# Reading a nanobody interface, one mutation at a time

The surface at stake is a shallow patch where a helix, a short strand and several loops meet. The helix offers an exposed tryptophan beside a proline, the strand offers backbone that can pair with another strand, and the loops around them carry charged and polar groups. The target is a CAP domain-containing protein from Streptomyces, and the binder is a nanobody, a single antibody domain that reaches out with three loops, CDR1 to CDR3.

Structures and outcomes alike are computed here, not measured, and whether any of these designs really binds is unknown.

Target sequence: MSAVNRHRARAGCPPVAGRRALHRAARGHSAYLSRIGRLSHRGRDGSSPWGRVQATGYRPGPVGENVVAGPAGPRQAVRSWMRSAPHRAVILNCRYTHAGVGVVRGRGGPWWTLVMASGRRG

Starting design: EVQLVESGGGLVQPGGSLRLSCAASGVTSSTDEMGWFRQAPGKGREFVATHQRYRGRDRTNYADSVKGRFTISRDNAGNSVYLQMNSLRAEDTAVYYCLFVKEYSGSGYQFLAYWGQGTQVTVSS

Predicted structure:
């Protein structure tokens, strides 16, 4: 969270606040990625990042998602995303007000998911 | 901007059938998801069915409570989605909302949903 907000502050975006629902969505997706052994924005049922957030009861507007496998800690995961223009665009989208992060260990991991959204609790 | 118009709701006897339609305008995505959620009085919005379109591959998914009774379909142009509802039960009474989810940034990582205004389905003897 702090690494994401540091980069957002530099870009003139408001900070994001953690939300339990978004952490659940992110953790669940990382668990699925760990099981299948590859990165994907499609979930177990073919779900999109928007659909996974909706399923938690959070009422999303826009939703963005970054995934990565390998980084040992959160700073390294965020740094990896910031080196990639499309992943950086998720982090630096000032429309988002909330975030959740999930990390799951396993073969090929750790498996990281960052979910960013704006909206409200259901 | 995407606009969604639902139709086909109404009053029906238990065991009866209805066909809901949702017409979309402003749809420009080659990859998208359309579907239906419903909300019964005093309850939250519940997933019913979705149709995902992905470059020659379509995928449908249903809530367990409607499998075998409801069928989602989409026209060839992709501008309309339909929900055929058979063997209706009192618990299917709800406002049914059309949903469209698109990737809005061009990156593949950012998504936004559009909702219709809803159409009432009432199953009563």
């Amino acid at each position: 969270m702090s690494a994401v907000n540091r980069h957002r502050a530099r870009a003139g975006c408001p900070p994001v606040a953690g939300r339990r629902a978004l952490h659940r969505a992110a953790r669940g997706h990382s668990a699925y990625l760990s099981r299948i052994g590859r990165l994907s924005h499609r979930g177990r049922d073919g779900s999109s990042p928007w659909g996974r957030v909706q399923a938690t009861g959070y009422r999303p507007g826009p939703v963005g998602e970054n995934v990565v496998a390998g980084p040992a800690g959160p700073r390294q995961a965020v740094r990896s995303w910031m080196r990639s223009a499309p992943h950086r665009a998720v982090i630096l989208n000032c429309r988002y007000t909330h975030a959740g992060v999930g990390v799951v260990r396993g073969r090929g991991g750790p498996w990281w998911t960052l979910v960013m959204a704006s909206g409200r609790r259901g | 901007e995407v606009q969604l118009v639902e139709s086909g709701g109404g009053l029906v006897q238990p065991g009866g059938s209805l066909r809901l339609s949702c017409a979309a305008s402003g749809v420009t995505s080659s990859t998208d998801e359309m579907g239906w959620f419903r909300q019964a009085p005093g309850k939250g919005r519940e997933f019913v069915a979705t149709h995902q379109r992905y470059r020659g591959r379509d995928r449908t998914n249903y809530a367990d409570s409607v499998k075998g009774r409801f069928t989602i379909s989409r026209d060839n142009a992709g501008n309309s989605v339909y929900l055929q509802m058979n063997s209706l039960r009192a618990e299917d009474t709800a406002v049914y909302y059309c949903l469209f989810v698109k990737e809005y940034s061009g990156s593949g990582y950012q998504f936004l949903a559009y909702w219709g205004q809803g159409t009432q389905v009432t199953v009563s003897s």

Numbers run sequentially along each chain as shown. In the starting model, CDR3 does most of the work. The binder's Leu99, Val101 and Ala113 lie against the target's Trp50, while Tyr109 and Phe111 pair backbone to backbone with the target's Glu65 and Val63. Each variant below changes the running best, which is the starting design at first.

## Q110R

Problem: Gln110, in CDR3, rests on the target's Val90 and hydrogen-bonds to its Asn93 and Tyr96. The mutation puts a longer, positively charged arginine there. Does predicted affinity rise or fall?

Solution: It falls sharply, and the running best stays as it was. The model does not settle on a placement for Arg110, so there are no new contacts to read. A likely reason is that arginine's size and charge suit this spot less well than glutamine's compact, neutral amide.

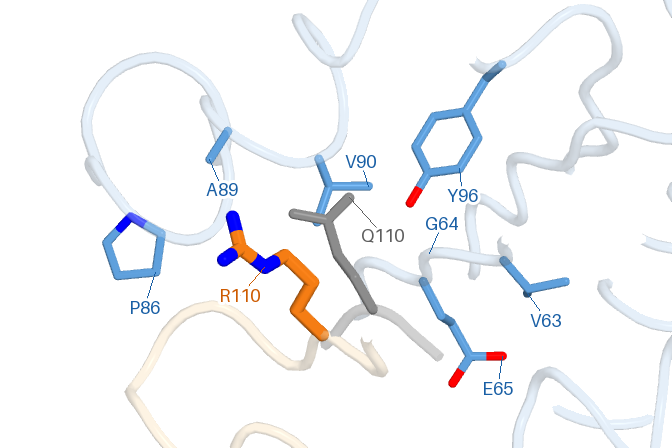
Close-up of Q110R, with the old side chain gray, the new one orange and target residues including Val90 and Tyr96 blue. Here and below, any dashes link polar atoms that lie close in one sampled model; a bond that most other predictions lack is treated as absent in the text.

## T31S, S107R and A113P

Problem: Three mutations arrive together. In CDR1, Thr31 only grazes the target's Arg42. In CDR3, Ser107 sits on the target's Pro86 and Ala113 on its Trp50. What happens when they become serine, arginine and proline?

Solution: The variant ranks higher in the predictions and becomes the new running best. Pro113 now touches the target's Gly61 as well as Trp50, Arg107 just brushes Pro86, and Ser31 has no lasting contact. Nearby, Phe111 reaches the target's Ser48 and Trp50, and Tyr109 gains a hydrogen bond to His87, although Tyr104 loses its contact with Pro62 and its bond to Tyr96. Proline's extra nonpolar surface may help, but the three effects cannot be separated.

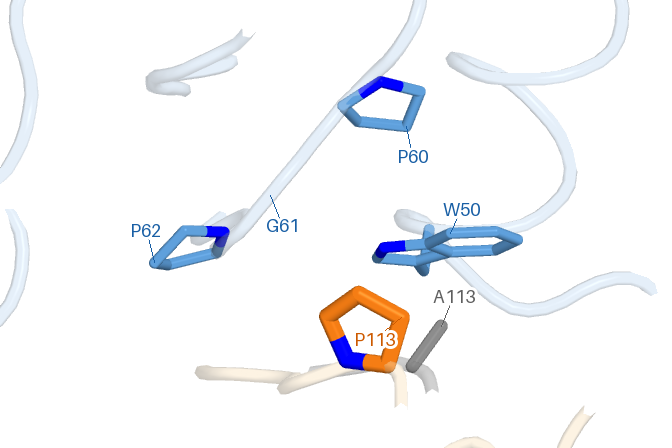
Close-up of A113P beside the target's Trp50, Pro60, Gly61 and Pro62.

## L99Y

Problem: Leu99, in CDR3, lies against the target's Trp50. Tyrosine would place a ring there, along with a polar hydroxyl. Is aromatic against aromatic an improvement?

Solution: Predicted affinity drops steeply, so the mutation is not kept. Tyr99 has no reliable position in the model. Tyrosine is both larger and more polar than leucine, and this nonpolar spot probably tolerates one or both poorly.

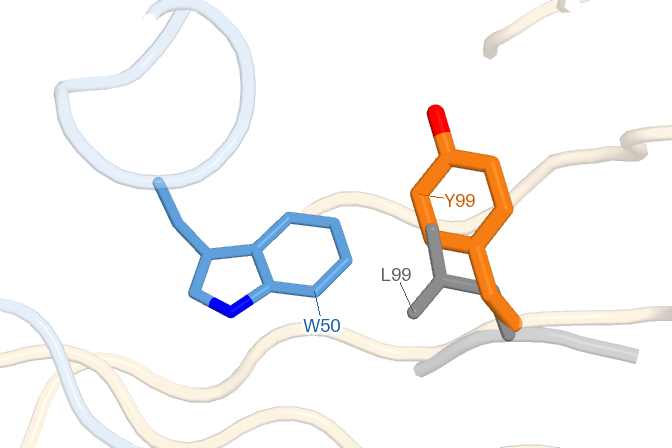
Close-up of L99Y beside the target's Trp50.

## Q52Y

Problem: Gln52, in CDR2, makes only slight contact with the target's Arg42, Gly46 and Ser47. What might a large aromatic side chain do in its place?

Solution: The variant ranks higher in the predictions, and Tyr52 is carried forward. Its side chain hydrogen-bonds to the backbone of the target's Asp45 and Ser47 and lies against Gly46 and Ser47. The binder's Phe37 also gains contact with the target's Trp50. The likely benefit is the broader surface of the ring, where glutamine offered little.

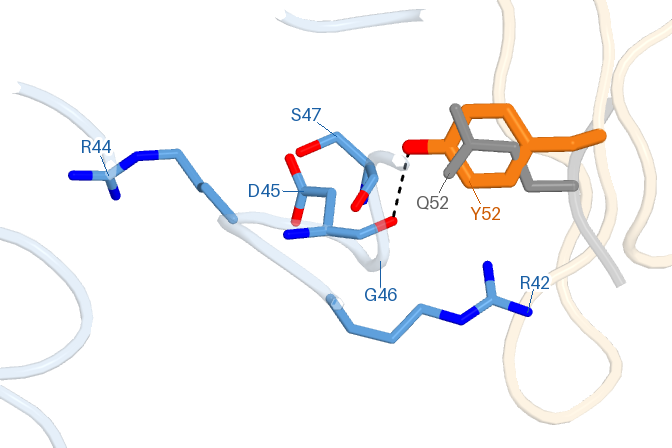
Close-up of Q52Y beside the target's Arg42, Arg44, Asp45, Gly46 and Ser47.

## V101D

Problem: Val101, in CDR3, is another small nonpolar side chain resting on the target's Trp50. Aspartate is similar in size but negatively charged. Does size or character matter more?

Solution: Predicted affinity falls by a large margin, and the running best keeps its valine. Asp101 cannot be placed with confidence. Since the two side chains are close in size, the charge is the probable culprit, being poorly suited to a nonpolar contact.

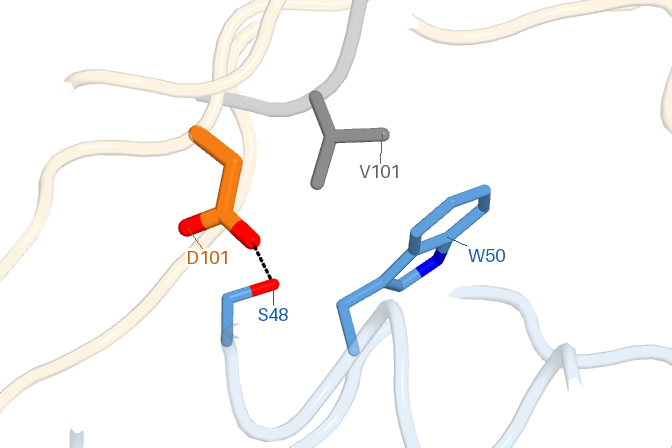
Close-up of V101D beside the target's Ser48 and Trp50.

## S31V, L99F and Y109L

Problem: Ser31 has no lasting target contact, and Leu99 lies on the target's Trp50. Tyr109 touches the target's His41, Pro86, His87 and Val90, and its backbone pairs with Glu65. All three change at once, to valine, phenylalanine and leucine. Do the new nonpolar side chains help?

Solution: This variant ranks far lower in the predictions and is set aside. Phe99 still meets Trp50, and Leu109 keeps the backbone pairing and every neighbor except His87. The binder's Asp32 even gains a salt bridge with the target's Arg42, while Phe37 loses Gln54 and Tyr52 loses its bond to the backbone of Ser47. These modest shifts do not explain so large a fall, and no single mutation can be blamed.

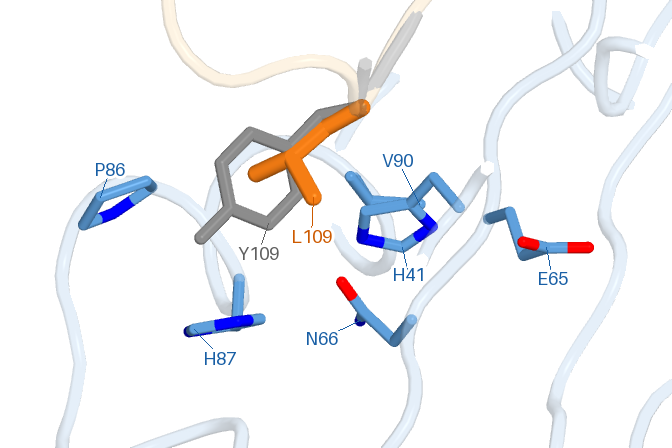
Close-up of Y109L beside target residues including His41, Glu65, Pro86, His87 and Val90.

## Y54F

Problem: Tyr54, in CDR2, lies against the target's Arg42, Asp45 and Gly46. Phenylalanine keeps the ring and drops the hydroxyl. How much is that hydroxyl worth?

Solution: Very little, it seems: predicted affinity is essentially unchanged, and the running best keeps Tyr54. Phe54 touches the same three target residues. The ring probably supplies most of what this position contributes.

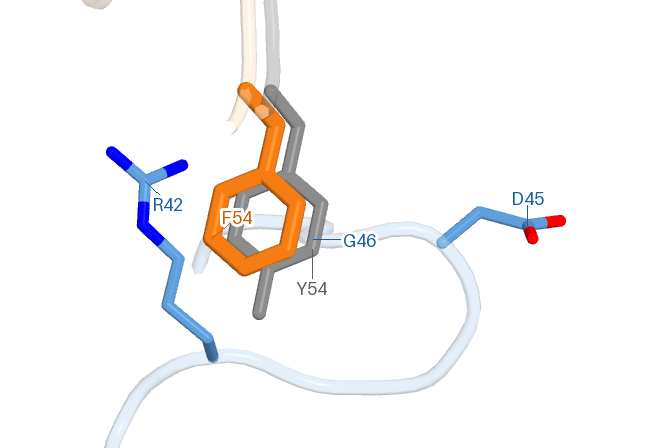
Close-up of Y54F beside the target's Arg42, Asp45 and Gly46.

## R59K

Problem: Arg59, in CDR2, sits against the target's negatively charged Asp45. Lysine carries the same positive charge on a different side chain. Is the exchange noticed?

Solution: Hardly. The variant ranks about level with the running best, which is retained. Lys59 stays against Asp45 and forms a salt bridge with it. Either positive side chain appears to suit this acidic neighbor.

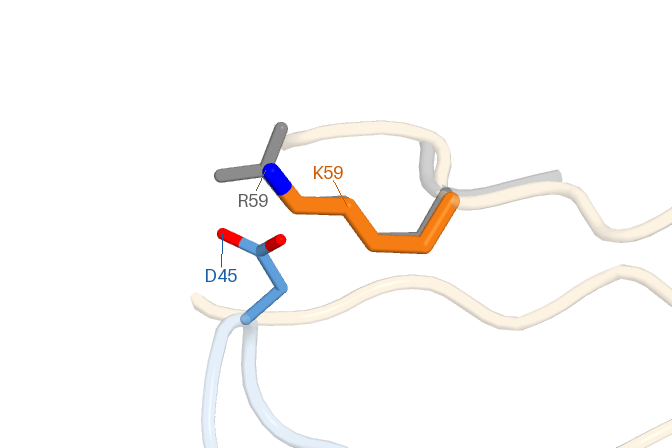
Close-up of R59K beside the target's Asp45.

## Y109S

Problem: Tyr109 now goes to serine on its own. The old side chain covers the target's His41, Pro86, His87 and Val90, while its backbone pairs with Glu65. What is the cost of removing so much bulk?

Solution: None that the predictions show: predicted affinity rises, and Ser109 joins the running best. It keeps His41 and the backbone pairing with Glu65 but gives up the other three neighbors, and Tyr52 loses its bond to the backbone of the target's Ser47. The contact changes do not explain the gain. A small side chain may simply fit better here.

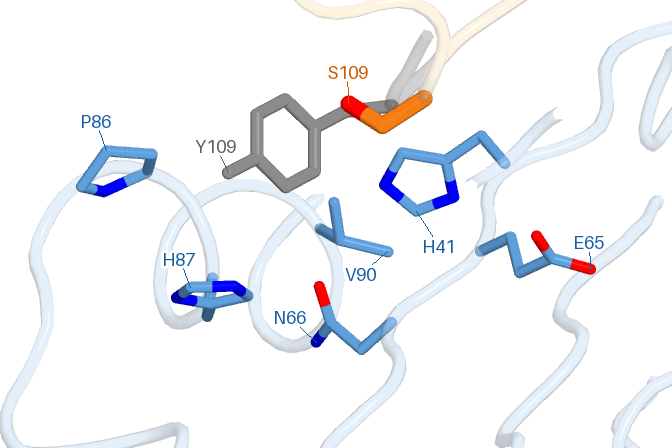
Close-up of Y109S beside target residues including His41, Glu65, Pro86, His87 and Val90.

## Y54R, L99T and F111L

Problem: Tyr54 touches the target's Arg42, Asp45 and Gly46, and Leu99 touches its Trp50. Phe111 lies on the target's Ser48, Pro49 and Trp50 while its backbone pairs with Val63. These become arginine, threonine and leucine. Can the interface absorb all three?

Solution: The predictions say no, ranking the variant far lower, and the running best is unchanged. None of the new side chains has a dependable position. Arg54 would bring positive charge near the target's Arg42, and two nonpolar contacts are altered as well. Any of these could contribute, and the variant cannot say which.

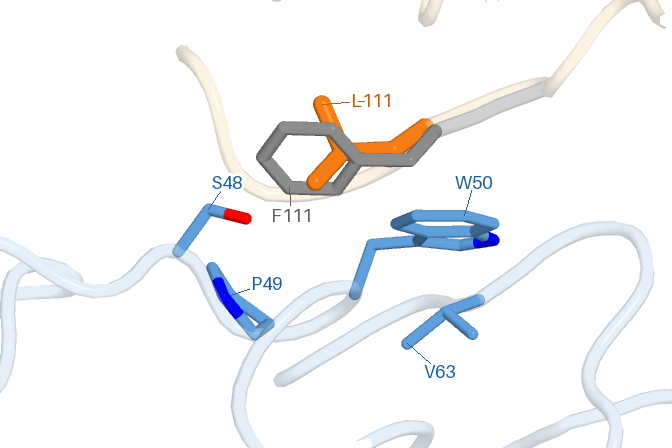
Close-up of F111L beside the target's Ser48, Pro49, Trp50 and Val63.

## R59Y, L99W and Q110F

Problem: Arg59 now only skims the target's Asp45, Leu99 lies on Trp50, and Gln110 rests on Val90 with hydrogen bonds to Asn93 and Tyr96. All three become aromatic. Does more ring surface pay?

Solution: Predicted affinity falls heavily, and none of the three is kept. Their positions in the model are too uncertain to read. The set removes a positive charge near Asp45 and the amide of Gln110, and it adds bulk at position 99. These are plausible causes, but they cannot be told apart.

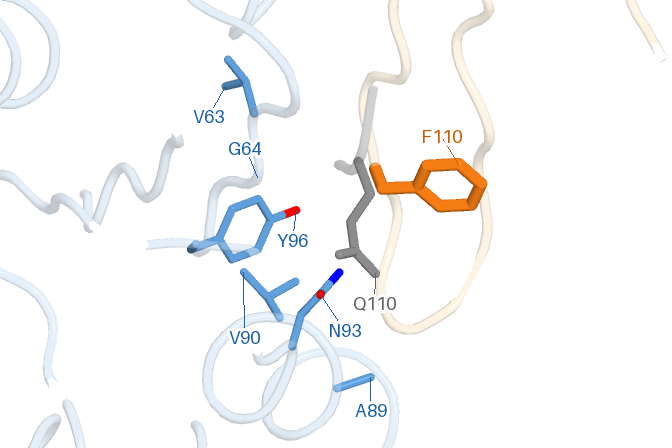
Q110F laid onto the earlier design's pose, near target residues including Val90, Asn93 and Tyr96.

## S109K

Problem: Ser109 touches the target's His41, and its backbone pairs with Glu65. Lysine is also polar, but long and positively charged. Is polarity enough to make it a good substitute?

Solution: The variant ranks lower in the predictions, so Ser109 stays. Lys109 keeps both of the old contacts, though the binder's Tyr104 loses its hydrogen bond to the target's Asn93. The added length and charge are probably unhelpful here.

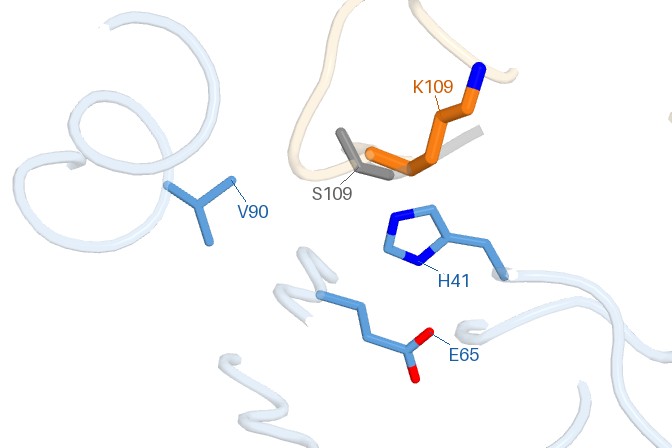
Close-up of S109K beside the target's His41, Glu65 and Val90.

## F111M

Problem: Phe111 lies on the target's Ser48, Pro49 and Trp50, with its backbone paired to Val63. Methionine is also nonpolar and sizeable, but has no ring. Is it an adequate stand-in?

Solution: Not quite, as predicted affinity falls and Phe111 is retained. Met111 keeps every one of the old contacts. Tyr104 even gains a hydrogen bond to the target's Tyr96, and Pro113 gains contact with Trp50. The contact list therefore does not account for the loss, but the missing aromatic ring may.

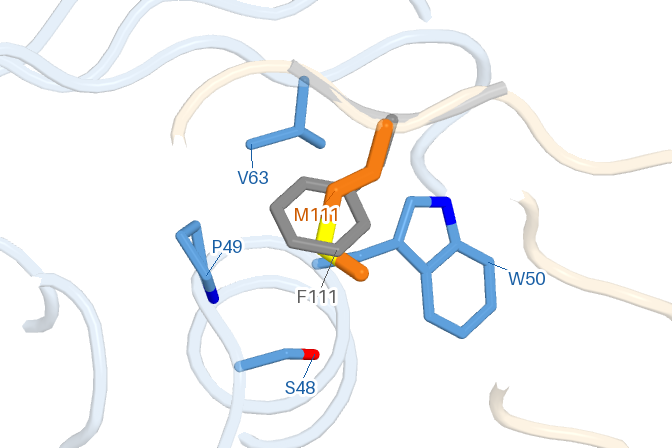
Close-up of F111M beside the target's Ser48, Pro49, Trp50 and Val63.

## Q110R on the newer background

Problem: Gln110 still rests on the target's Val90 and bonds to Asn93 and Tyr96, but the design around it has changed. Does arginine fare any differently now?

Solution: It still ranks lower in the predictions, though not by the wide margin seen before, and Gln110 remains. This time Arg110 can be placed. It touches Val90 but makes neither hydrogen bond. Tyr104 also loses its bond to Asn93 and Phe37 its contact with Trp50, while Arg59 gains a salt bridge with Asp45. The lost hydrogen bonds are a likely part of the cost.

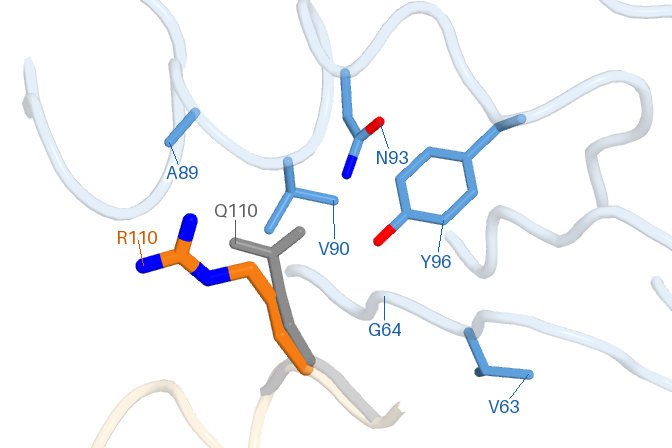
Close-up of Q110R on the newer background, beside target residues including Val90, Asn93 and Tyr96.

## F111R

Problem: Phe111 and its contacts with the target's Ser48, Pro49, Trp50 and Val63 are tested again, now with a long, charged arginine. Can length replace the ring?

Solution: Predicted affinity plunges, and the running best holds. Arg111 has no trustworthy placement. Swapping a nonpolar ring for a positive charge probably sacrifices what suits this largely nonpolar site.

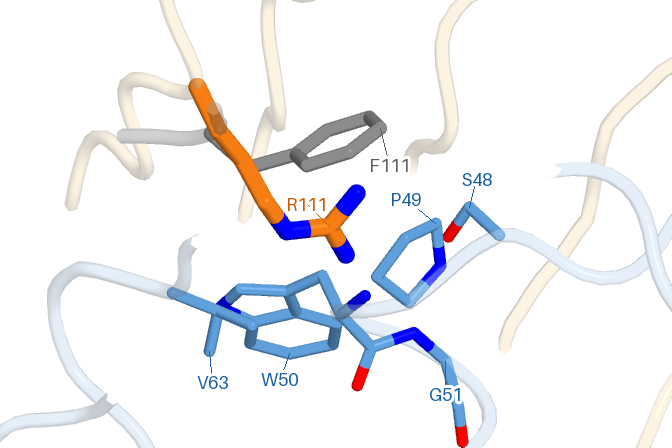
F111R laid onto the earlier design's pose, near the target's Ser48, Pro49, Trp50, Gly51 and Val63.

## Y52F

Problem: The side chain of Tyr52 hydrogen-bonds to the backbone of the target's Asp45 and lies against Gly46. Phenylalanine cannot make that bond. How much does it matter?

Solution: Little, by these predictions: the variant ranks about the same, and Tyr52 is kept. Phe52 still rests on Gly46 without the hydrogen bond. The ring is probably the more important part of this side chain.

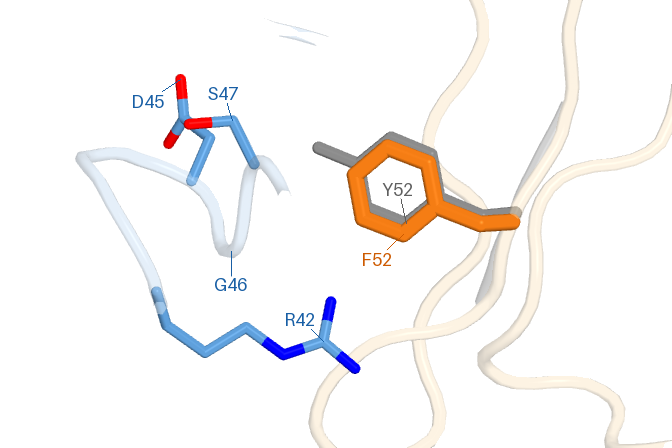
Close-up of Y52F beside the target's Arg42, Asp45, Gly46 and Ser47.

## Y52D, G108R and F111L

Problem: Tyr52 bonds to the backbone of the target's Asp45 and touches Gly46. Gly108, in CDR3, lightly meets His41 and Pro49, and Phe111 covers Ser48, Pro49 and Trp50. They become aspartate, arginine and leucine. Where does that leave the design?

Solution: Far lower in the predicted ranking, so all three are dropped. The model gives no clear position for any of them. Asp52 would put a negative charge near the target's Asp45, which is a plausible problem, but the other two mutations may matter just as much.

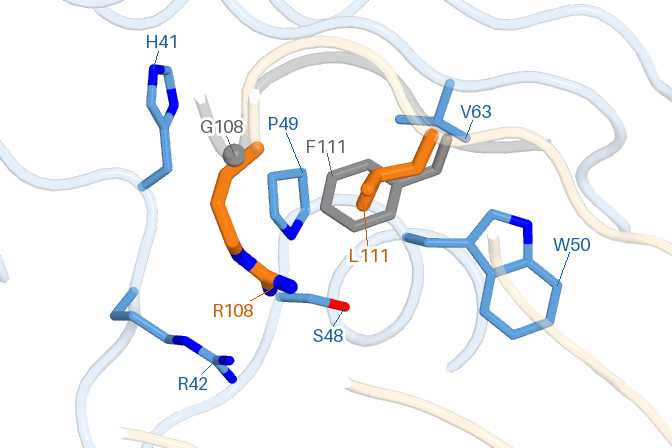
Close-up of F111L and G108R beside target residues including His41, Ser48, Pro49 and Trp50.

## S109F

Problem: Ser109 touches the target's His41 and pairs through its backbone with Glu65. Phenylalanine brings back a large ring. Does refilling the space help?

Solution: Predicted affinity falls, and Ser109 stays. Phe109 does regain the target's Pro86, His87 and Val90, and Tyr52 recovers its bond to the backbone of Ser47. More contacts, then, do not bring a better ranking. Bulk itself may be the drawback at this position.

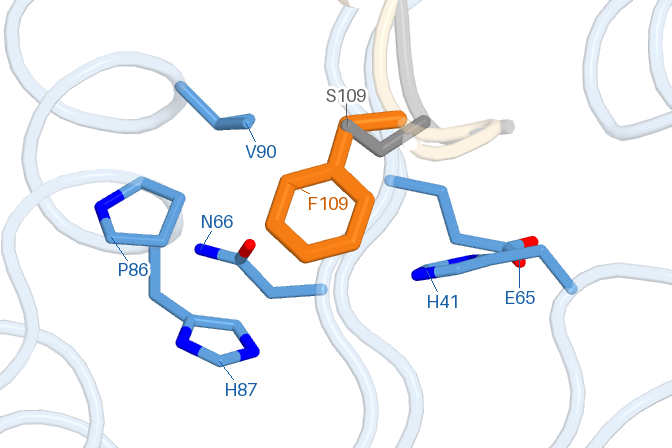
Close-up of S109F beside target residues including His41, Glu65, Pro86, His87 and Val90.

## The overall best

The last running best is the overall best. It carries T31S, Q52Y, S107R, Y109S and A113P, and it ranks far higher than the starting design in the predictions.

Final design: EVQLVESGGGLVQPGGSLRLSCAASGVTSSSDEMGWFRQAPGKGREFVATHYRYRGRDRTNYADSVKGRFTISRDNAGNSVYLQMNSLRAEDTAVYYCLFVKEYSGRGSQFLPYWGQGTQVTVSS

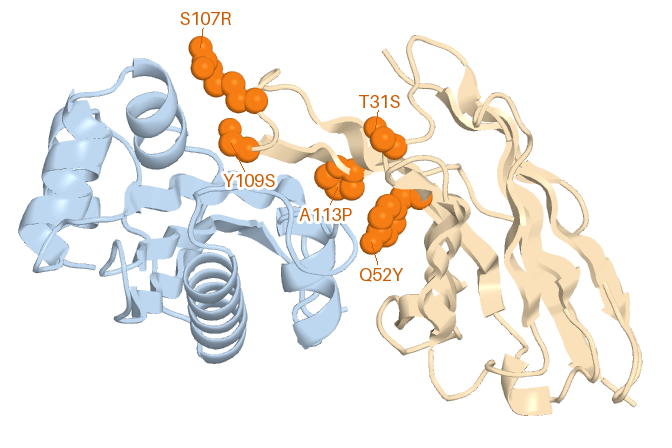
The whole final complex, with the target pale blue, the binder pale orange and the side chains that differ from the start shown as orange spheres.

## What this target wants from a binder

The predictions favor a nonpolar center around the target's Trp50. Leucine is the best choice tried at position 99: tyrosine alone ranks far lower, and phenylalanine, threonine and tryptophan appear only in mixed variants that also fall. Valine suits position 101, where a negative charge should be avoided. Position 111 favors phenylalanine over methionine and, by a wide margin, over arginine. Leucine there was tried only in company, so its own effect is unknown.

At the edge of this center, position 110 favors glutamine, whose hydrogen bonds to the target's Asn93 and Tyr96 arginine does not reproduce. Position 109 favors a small side chain. Serine ranks above tyrosine, lysine and phenylalanine while its backbone still pairs with Glu65, a reminder that filling space is not always a gain.

Around the target's Asp45 and Gly46, the predictions favor an aromatic ring at positions 52 and 54, with or without its hydroxyl, and a positive charge at 59. Aspartate at 52, arginine at 54 and tyrosine at 59 look unpromising, but each was tested only alongside other mutations.

Serine at 31, arginine at 107 and proline at 113 are favored as a set, and their separate shares remain open.